# A nanobody against the helical face of VapC

A tryptophan sits at the heart of this site on the bacterial ribonuclease VapC, on a helix rich in leucines and glutamates. Nearby helices add hydrophobic surface, edged with aspartates and arginines.

The target sequence: MNYLLDTNVISELVAEQPSQKVVEWIDTLTDERIYLSAITIGELKKGIEKLPASQRKELLREWLTEELLIRFAGRILSIDTAVMLTWGQLTATLEQRGRKLPAMNSLIVALALQGGFTLVTRNAADFRDTGVTVLNPWL

The starting nanobody: EVQLVESGGGLVQPGRSLTLSCAASGFTSFSGAYGWYRQAPGKQRELVAAIIVKRTDYADSVKGRFTISRDNAKNSIYLQMNSLRPEDTALYYCAASRLGGDPPYWGQGTQVTVSS

Co-folded model of the target and the binder:
Amino acid sequence: MNYLLDTNVISELVAEQPSQKVVEWIDTLTDERIYLSAITIGELKKGIEKLPASQRKELLREWLTEELLIRFAGRILSIDTAVMLTWGQLTATLEQRGRKLPAMNSLIVALALQGGFTLVTRNAADFRDTGVTVLNPWL
Amino acid sequence: EVQLVESGGGLVQPGRSLTLSCAASGFTSFSGAYGWYRQAPGKQRELVAAIIVKRTDYADSVKGRFTISRDNAKNSIYLQMNSLRPEDTALYYCAASRLGGDPPYWGQGTQVTVSS
Repeated sequence: MNYLLDTNVISELVAEQPSQKVVEWIDTLTDERIYLSAITIGELKKGIEKLPASQRKELLREWLTEELLIRFAGRILSIDTAVMLTWGQLTATLEQRGRKLPAMNSLIVALALQGGFTLVTRNAADFRDTGVTVLNPWL
Repeated sequence: EVQLVESGGGLVQPGRSLTLSCAASGFTSFSGAYGWYRQAPGKQRELVAAIIVKRTDYADSVKGRFTISRDNAKNSIYLQMNSLRPEDTALYYCAASRLGGDPPYWGQGTQVTVSS
């Protein structure tokens, strides 16, 4: 089983006091099972840059480039044409049912559907009825 | 499960060098705090060197002689020990923790003995 991590999982794992359930869950996995999206990389960079100046901000900047990107090279999913065709089908279907997801959420679902990933997130309810398999490691 | 395995210890003469290695397994890449500790007989375990991402810190007794480094691709941590002295004799432990300040994971240790 391969997992695509939503940004909130990564944010939890680097937080000063992470949930032990999330920590224990990730520790059962090997790196080759874990995928990230380019969306998550962008969201992490944005979140880090919004922090006030501090040693922790600088540490997180370095962590992103020197740890995360190096360890996950080859396992960071890009938004390409195939993903966007899946996204178009997904969003058309959802909107015909009167449902509209935020753009970042629908893109993450499209990535997960295209690659056959289980989406890992704290916010499983946000992804109900999209056709993606969801796991909440906080529970 | 997370495991840390130290290697590279041994018996060496004063003034010589050793490189200690620590390989982590089962530990995913979501942490960035690593350290080398040592414990001489009858003494408390003490921090020797720490690395958090690229930032290093050293005990005063080893500054200028020891260098900690990390190979992210191999999930490995190293301690280069130069100009070894008899007082460096100890059991050396590798430690790893998450950036969130979790209690560290410990290895079983590797013995370094510096004597004539």

Residues are numbered sequentially along each chain, not by an antibody scheme. All structures and effects on binding described here were predicted by computer, not measured in the laboratory.

At the start, the binder's CDR1 set Phe30 against target Ile10, Leu13, Ile26, Leu68 and Phe72. CDR2 lay along the helix bearing target Trp63, which binder Val53 and Leu99 both touched.

## The charged rim and the Trp63 helix

The run began with mutant Ser29Glu/Arg55Tyr, whose predicted binding was greatly diminished. No reliable complex emerged, so any explanation rests on the starting contacts. Binder Arg55 had formed a salt bridge with target Glu62, which tyrosine cannot reproduce, and Ser29 had grazed target Asp31, which might repel a glutamate. The starting design remained the current lead.

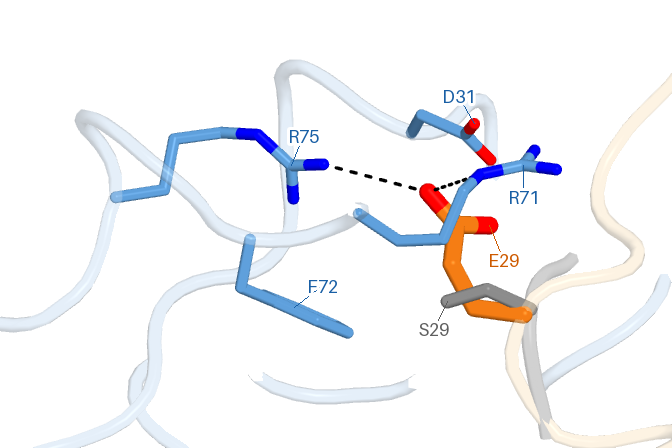
Ser29Glu, with the old side chain in gray, the new one in orange, and target Asp31, Arg71, Phe72 and Arg75 in blue. Here and below, any dashes link polar atoms that lie close in one sampled model; the discussion ignores those that don't recur across predictions.

The Ile52Val/Lys54Arg substitutions in CDR2 were roughly neutral for predicted affinity and were not kept. Valine rested on target Leu59 as isoleucine had. Arginine retained the lysine's contact with target Glu66 and added a salt bridge to Glu62, perhaps of little value because binder Arg55 already paired with that glutamate.

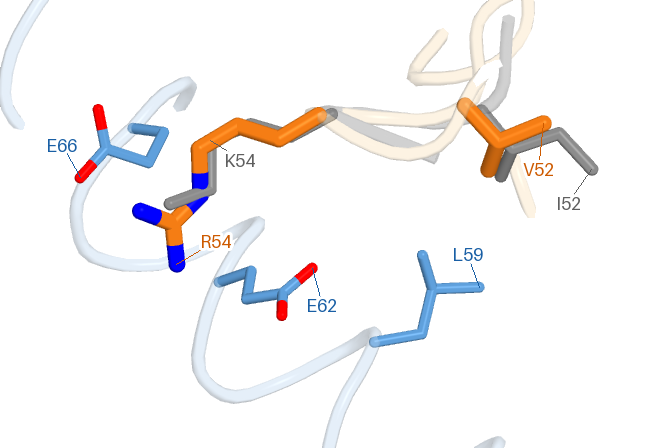
Ile52Val/Lys54Arg beside target Leu59, Glu62 and Glu66.

Following Gly100Lys/Asp102Phe in CDR3, modelled binding was sharply reduced. The glycine had skimmed target Ala15, Glu16 and Gln17, and the aspartate had brushed Pro18, Gln20 and Val23. The mutant could not be placed with confidence, and such light contacts do not explain so large a loss.

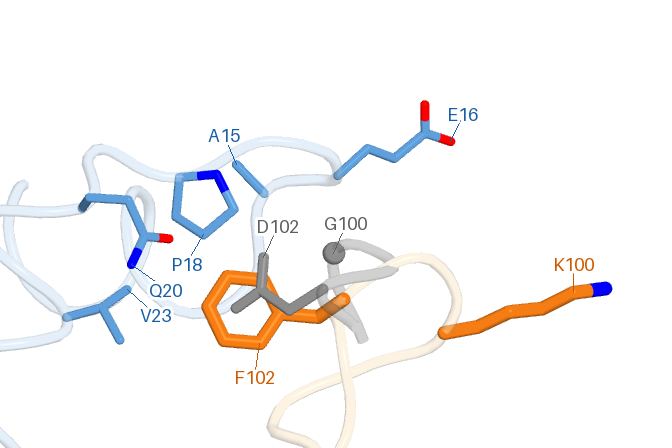
Gly100Lys/Asp102Phe near target Ala15, Glu16, Pro18, Gln20 and Val23.

Carrying Thr28Ser/Tyr105Leu, the nanobody was predicted to bind more weakly than the current lead, and its position became uncertain. Binder Thr28 had made no consistent contact, whereas Tyr105 had hydrogen-bonded to target Asp27. A leucine side chain cannot make that bond, which may have contributed.

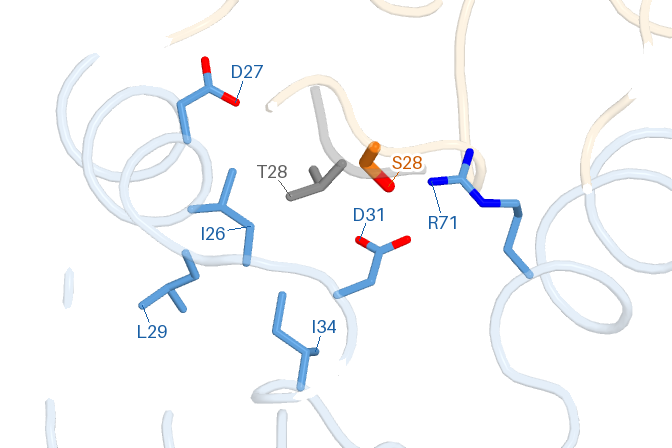
Thr28Ser, laid onto the earlier design's pose, near target Ile26, Asp27, Asp31 and Arg71.

In mutant Ser29Gln/Asp102Met, computed binding was about preserved. Where serine had only grazed the target, glutamine hydrogen-bonded to Asp31 and lay against Arg71 and Phe72. The methionine found no lasting partner. The added contacts brought no clear net benefit, and the current lead stood.

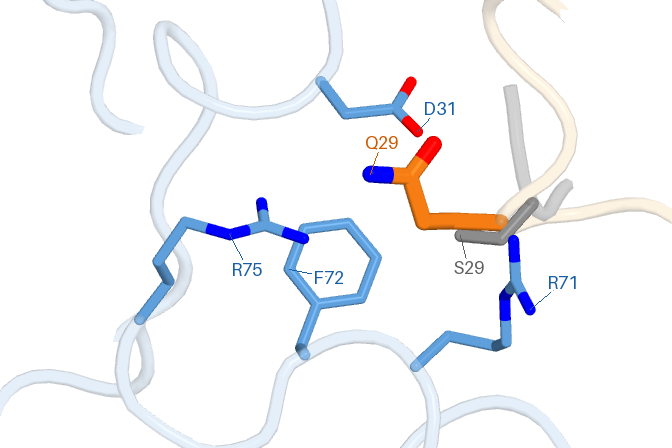
Ser29Gln among target Asp31, Arg71, Phe72 and Arg75.

## The CDR3 tip and the neighbouring loops

The Ile52Val/Gly100Phe substitutions enhanced predicted affinity, and this variant became the current lead. Valine again kept the contact with target Leu59. Where glycine had offered no side chain, phenylalanine lay against target Glu16, Arg56 and Leu59; a ring can pack on the carbon stems of charged residues as well as on leucine. That packing plausibly helped, though it was not tested alone, and binder Thr28 and Ser29 also gained hydrogen bonds to target Asp31.

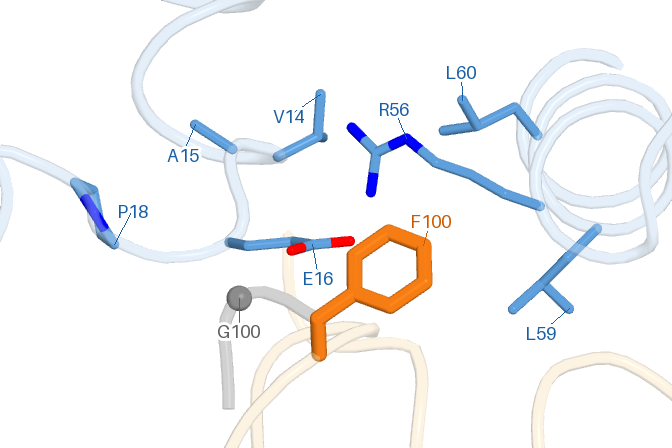
Gly100Phe with target Val14, Glu16, Arg56, Leu59 and Leu60.

Following Thr28Ser/Phe100Met, predicted binding fell below that of the new lead. Methionine merely brushed target Arg56, giving up the ring's packing. Serine hydrogen-bonded to target Asp27, whereas threonine had engaged Asp31 and Arg71. Either change could account for the loss.

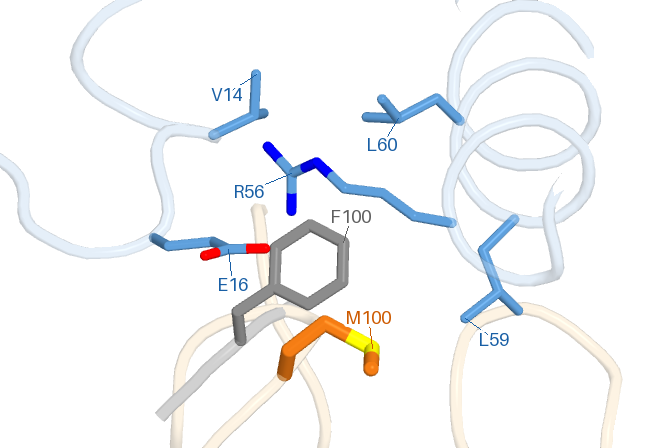
Phe100Met with target Val14, Glu16, Arg56, Leu59 and Leu60.

With Val53Ser/Phe100Trp, the nanobody was expected to be a far weaker binder than the current lead, and no dependable pose was found. Binder Val53 had nestled against target Leu59, Glu62, Trp63, Glu66 and Glu67, a surface that a small polar serine would probably cover poorly. Tryptophan may also have fitted the phenylalanine's niche less well.

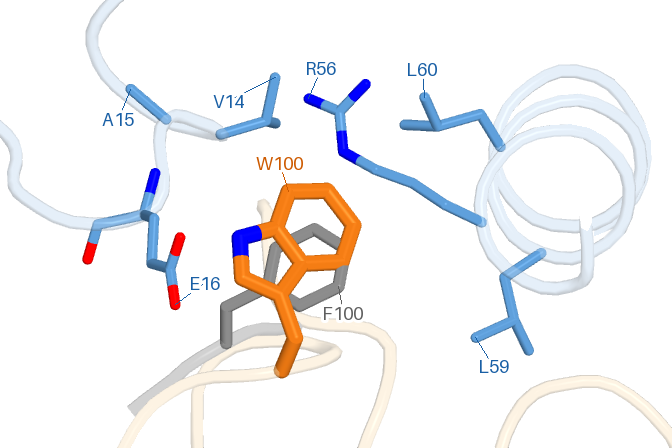
Phe100Trp beside target Val14, Glu16, Arg56 and Leu59.

Mutant Ser29Tyr/Phe100Ile showed greatly diminished binding in the prediction, with no trustworthy complex to inspect. In the current lead, binder Ser29 hydrogen-bonded to target Asp31 and touched Phe72. Tyrosine may have disturbed that arrangement, while the shorter, branched isoleucine may not have spanned target Glu16, Arg56 and Leu59 as the ring did.

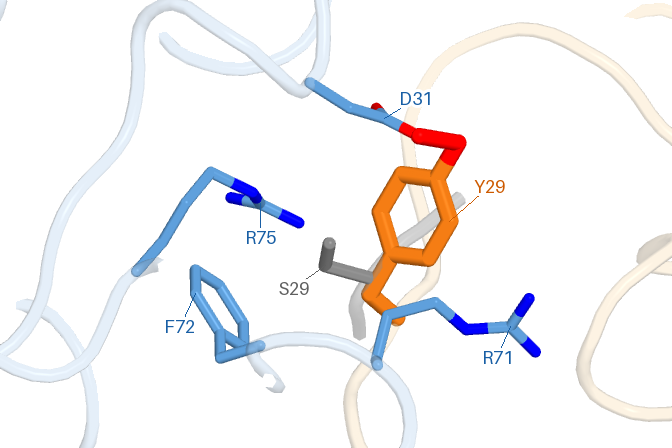
Ser29Tyr near target Asp31, Arg71, Phe72 and Arg75.

The Thr28His/Phe100Trp substitutions reduced computed affinity. Tryptophan kept the phenylalanine's partners and added a hydrogen bond to the backbone of target Val14. Histidine, however, lost the threonine's hydrogen bonds to target Asp31 and Arg71, and binder Phe27 came away from target Ile26, Asp31 and Ile34. Since tryptophan could be accommodated here, its bulk alone seems unlikely to explain the larger loss with Val53Ser/Phe100Trp.

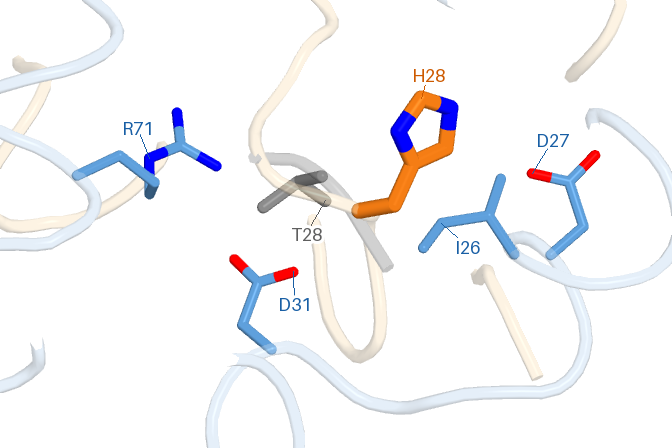
Thr28His beside target Ile26, Asp27, Asp31 and Arg71.

Following Arg55Thr/Arg98Gly, modelled binding dropped steeply and the binder had no convincing placement. Its Arg98 had only brushed target Leu13, but Arg55 had lain on target Leu59 and paired with Glu62. As in the first step, a large loss accompanied removal of that salt bridge, which suggests it mattered, although another mutation was present each time.

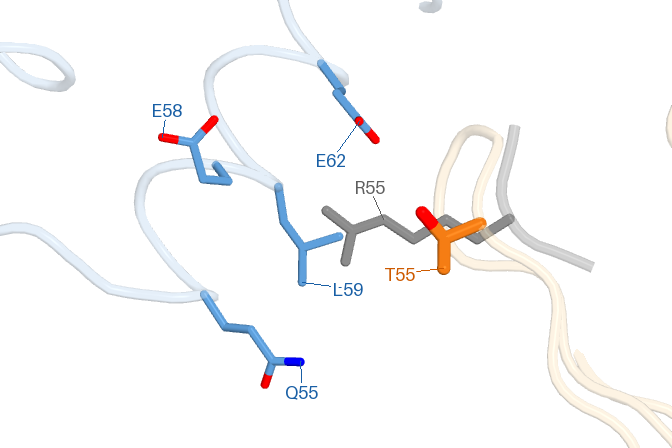
Arg55Thr facing target Gln55, Glu58, Leu59 and Glu62.

Carrying Phe27Tyr/Ser29Lys, the design was predicted to be a weaker binder than the current lead. Tyrosine stayed on target Ile26 and made a backbone hydrogen bond to Asp27, but lost the phenylalanine's packing on Asp31 and Ile34. Lysine replaced the serine's hydrogen bonds to target Asp31 with a salt bridge, and binder Thr28 lost its bonds to the same aspartate. The new charge pair apparently did not make up for these losses.

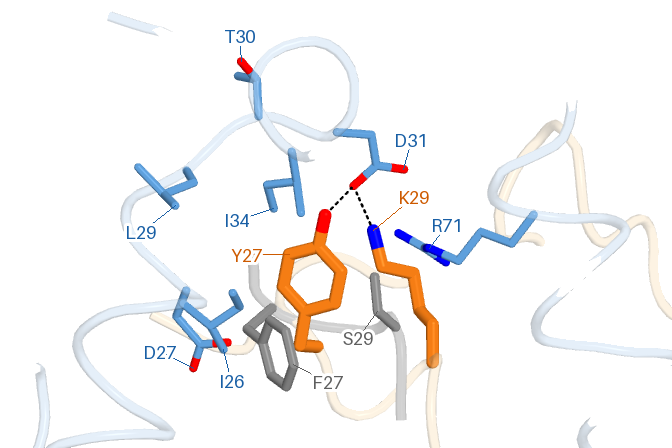
Phe27Tyr/Ser29Lys, with the old binder laid onto the new pose, near target Ile26, Asp27, Asp31, Ile34 and Arg71.

For mutant Leu99His/Phe100Gly, predicted binding was diminished. Leucine had leaned on target Trp63, whereas the more polar histidine met Pro18 instead. Glycine kept none of the ring's contacts with target Glu16, Arg56 and Leu59. The likely cost was the hydrophobic grip of the CDR3 tip.

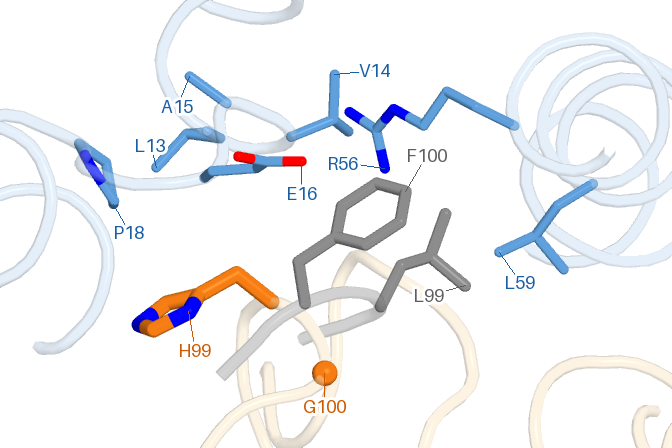
Leu99His/Phe100Gly with target Glu16, Pro18, Arg56 and Leu59.

## Around target Leu13 and Phe72

The Ser31Leu/Arg98Tyr substitutions raised predicted affinity, and both passed into the current lead. Tyrosine settled against target Leu13 and Val23, a nonpolar patch that should suit a ring better than the arginine that had skimmed it. Leucine, much like the serine before it, made only glancing contact, with target Glu67 and Arg71. Elsewhere, binder Phe30 gained target Ile26, binder Leu99 reached target Val14, and binder Ser29 hydrogen-bonded to target Arg75. This step did not separate the effects of the two mutations.

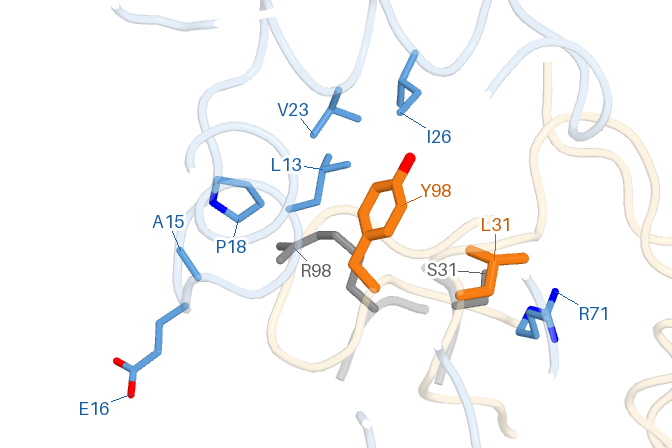
Ser31Leu/Arg98Tyr with target Leu13, Val23, Ile26 and Arg71.

Following Ser29Phe/Gly32Ala, computed binding was enhanced, and this variant became the current lead. Phenylalanine exchanged the serine's hydrogen bonds for packing against target Asp31, Arg71, Phe72 and Arg75, where arginines and another ring are good company for an aromatic face. Alanine reached target Glu67, which glycine had not, and binder Phe27 gained target Leu29. Together these contacts seem to have outweighed the lost hydrogen bonds, including those from binder Thr28 to target Asp31.

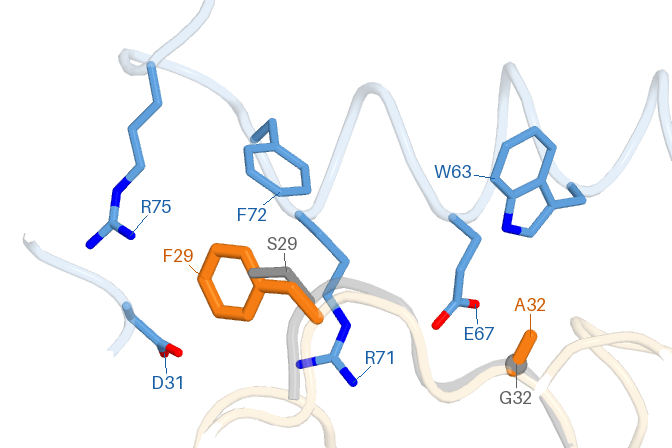
Ser29Phe/Gly32Ala among target Asp31, Trp63, Glu67, Arg71, Phe72 and Arg75.

With Phe29Arg/Ala32Ile, the nanobody was expected to bind less well than the current lead. Arginine kept only target Phe72 of the ring's packing partners and brought its positive charge close to target Arg75, a probable repulsion. Isoleucine touched target Trp63 as well as Glu67, but binder Phe27 lost target Thr30 and Asp31, and binder Phe100 lost target Leu60.

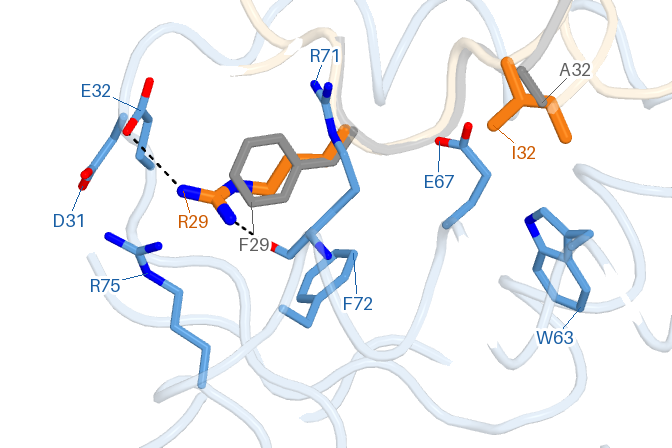
Phe29Arg/Ala32Ile among target Asp31, Trp63, Glu67, Arg71, Phe72 and Arg75.

## The whole interface

The best design was Ser29Phe/Ser31Leu/Gly32Ala/Ile52Val/Arg98Tyr/Gly100Phe. It was predicted to bind far better than the start, and its interface was modelled with confidence.

Its sequence: EVQLVESGGGLVQPGRSLTLSCAASGFTFFLAAYGWYRQAPGKQRELVAAIVVKRTDYADSVKGRFTISRDNAKNSIYLQMNSLRPEDTALYYCAASYLFGDPPYWGQGTQVTVSS

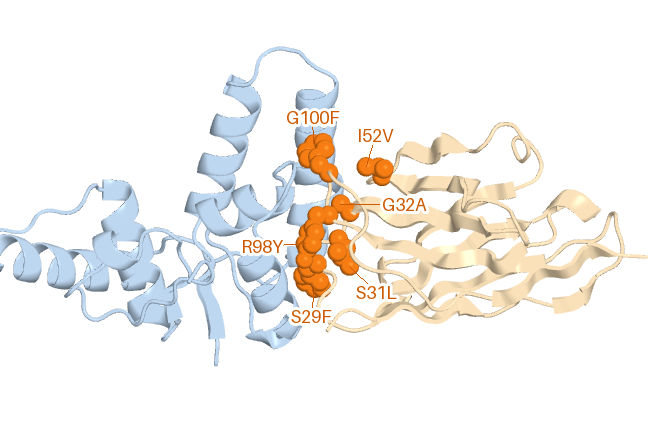
The final complex, with the target in pale blue, the binder in pale orange and the side chains that differ from the start as orange spheres.

Above all, the predictions favored broad aromatic and hydrophobic packing. In CDR1 that meant Phe27 on target Ile26 and Ile34, Phe29 among target Arg71, Phe72 and Arg75, and Phe30, never varied, on the patch around target Ile10 and Leu68, with a small alanine at binder position 32. In CDR3 it meant Tyr98 on target Leu13 and Val23, Leu99 on target Trp63, and Phe100 across target Glu16, Arg56 and Leu59. Along the acidic helix, the favored binder combined compact Val52 and Val53 with positive charges: Lys54, Arg55 and framework Arg70 paired with target Glu66, Glu62 and Glu67, respectively.

The predictions disfavored variants that replaced binder Arg55, Phe100 or Thr28, made position 53 or 99 polar, or put either charge at position 29. Even tyrosine at 27 or 29 appeared only in variants modelled as weaker, so aromatics should not be assumed interchangeable. Because the mutations always came in pairs, each of these single-position preferences remains an inference.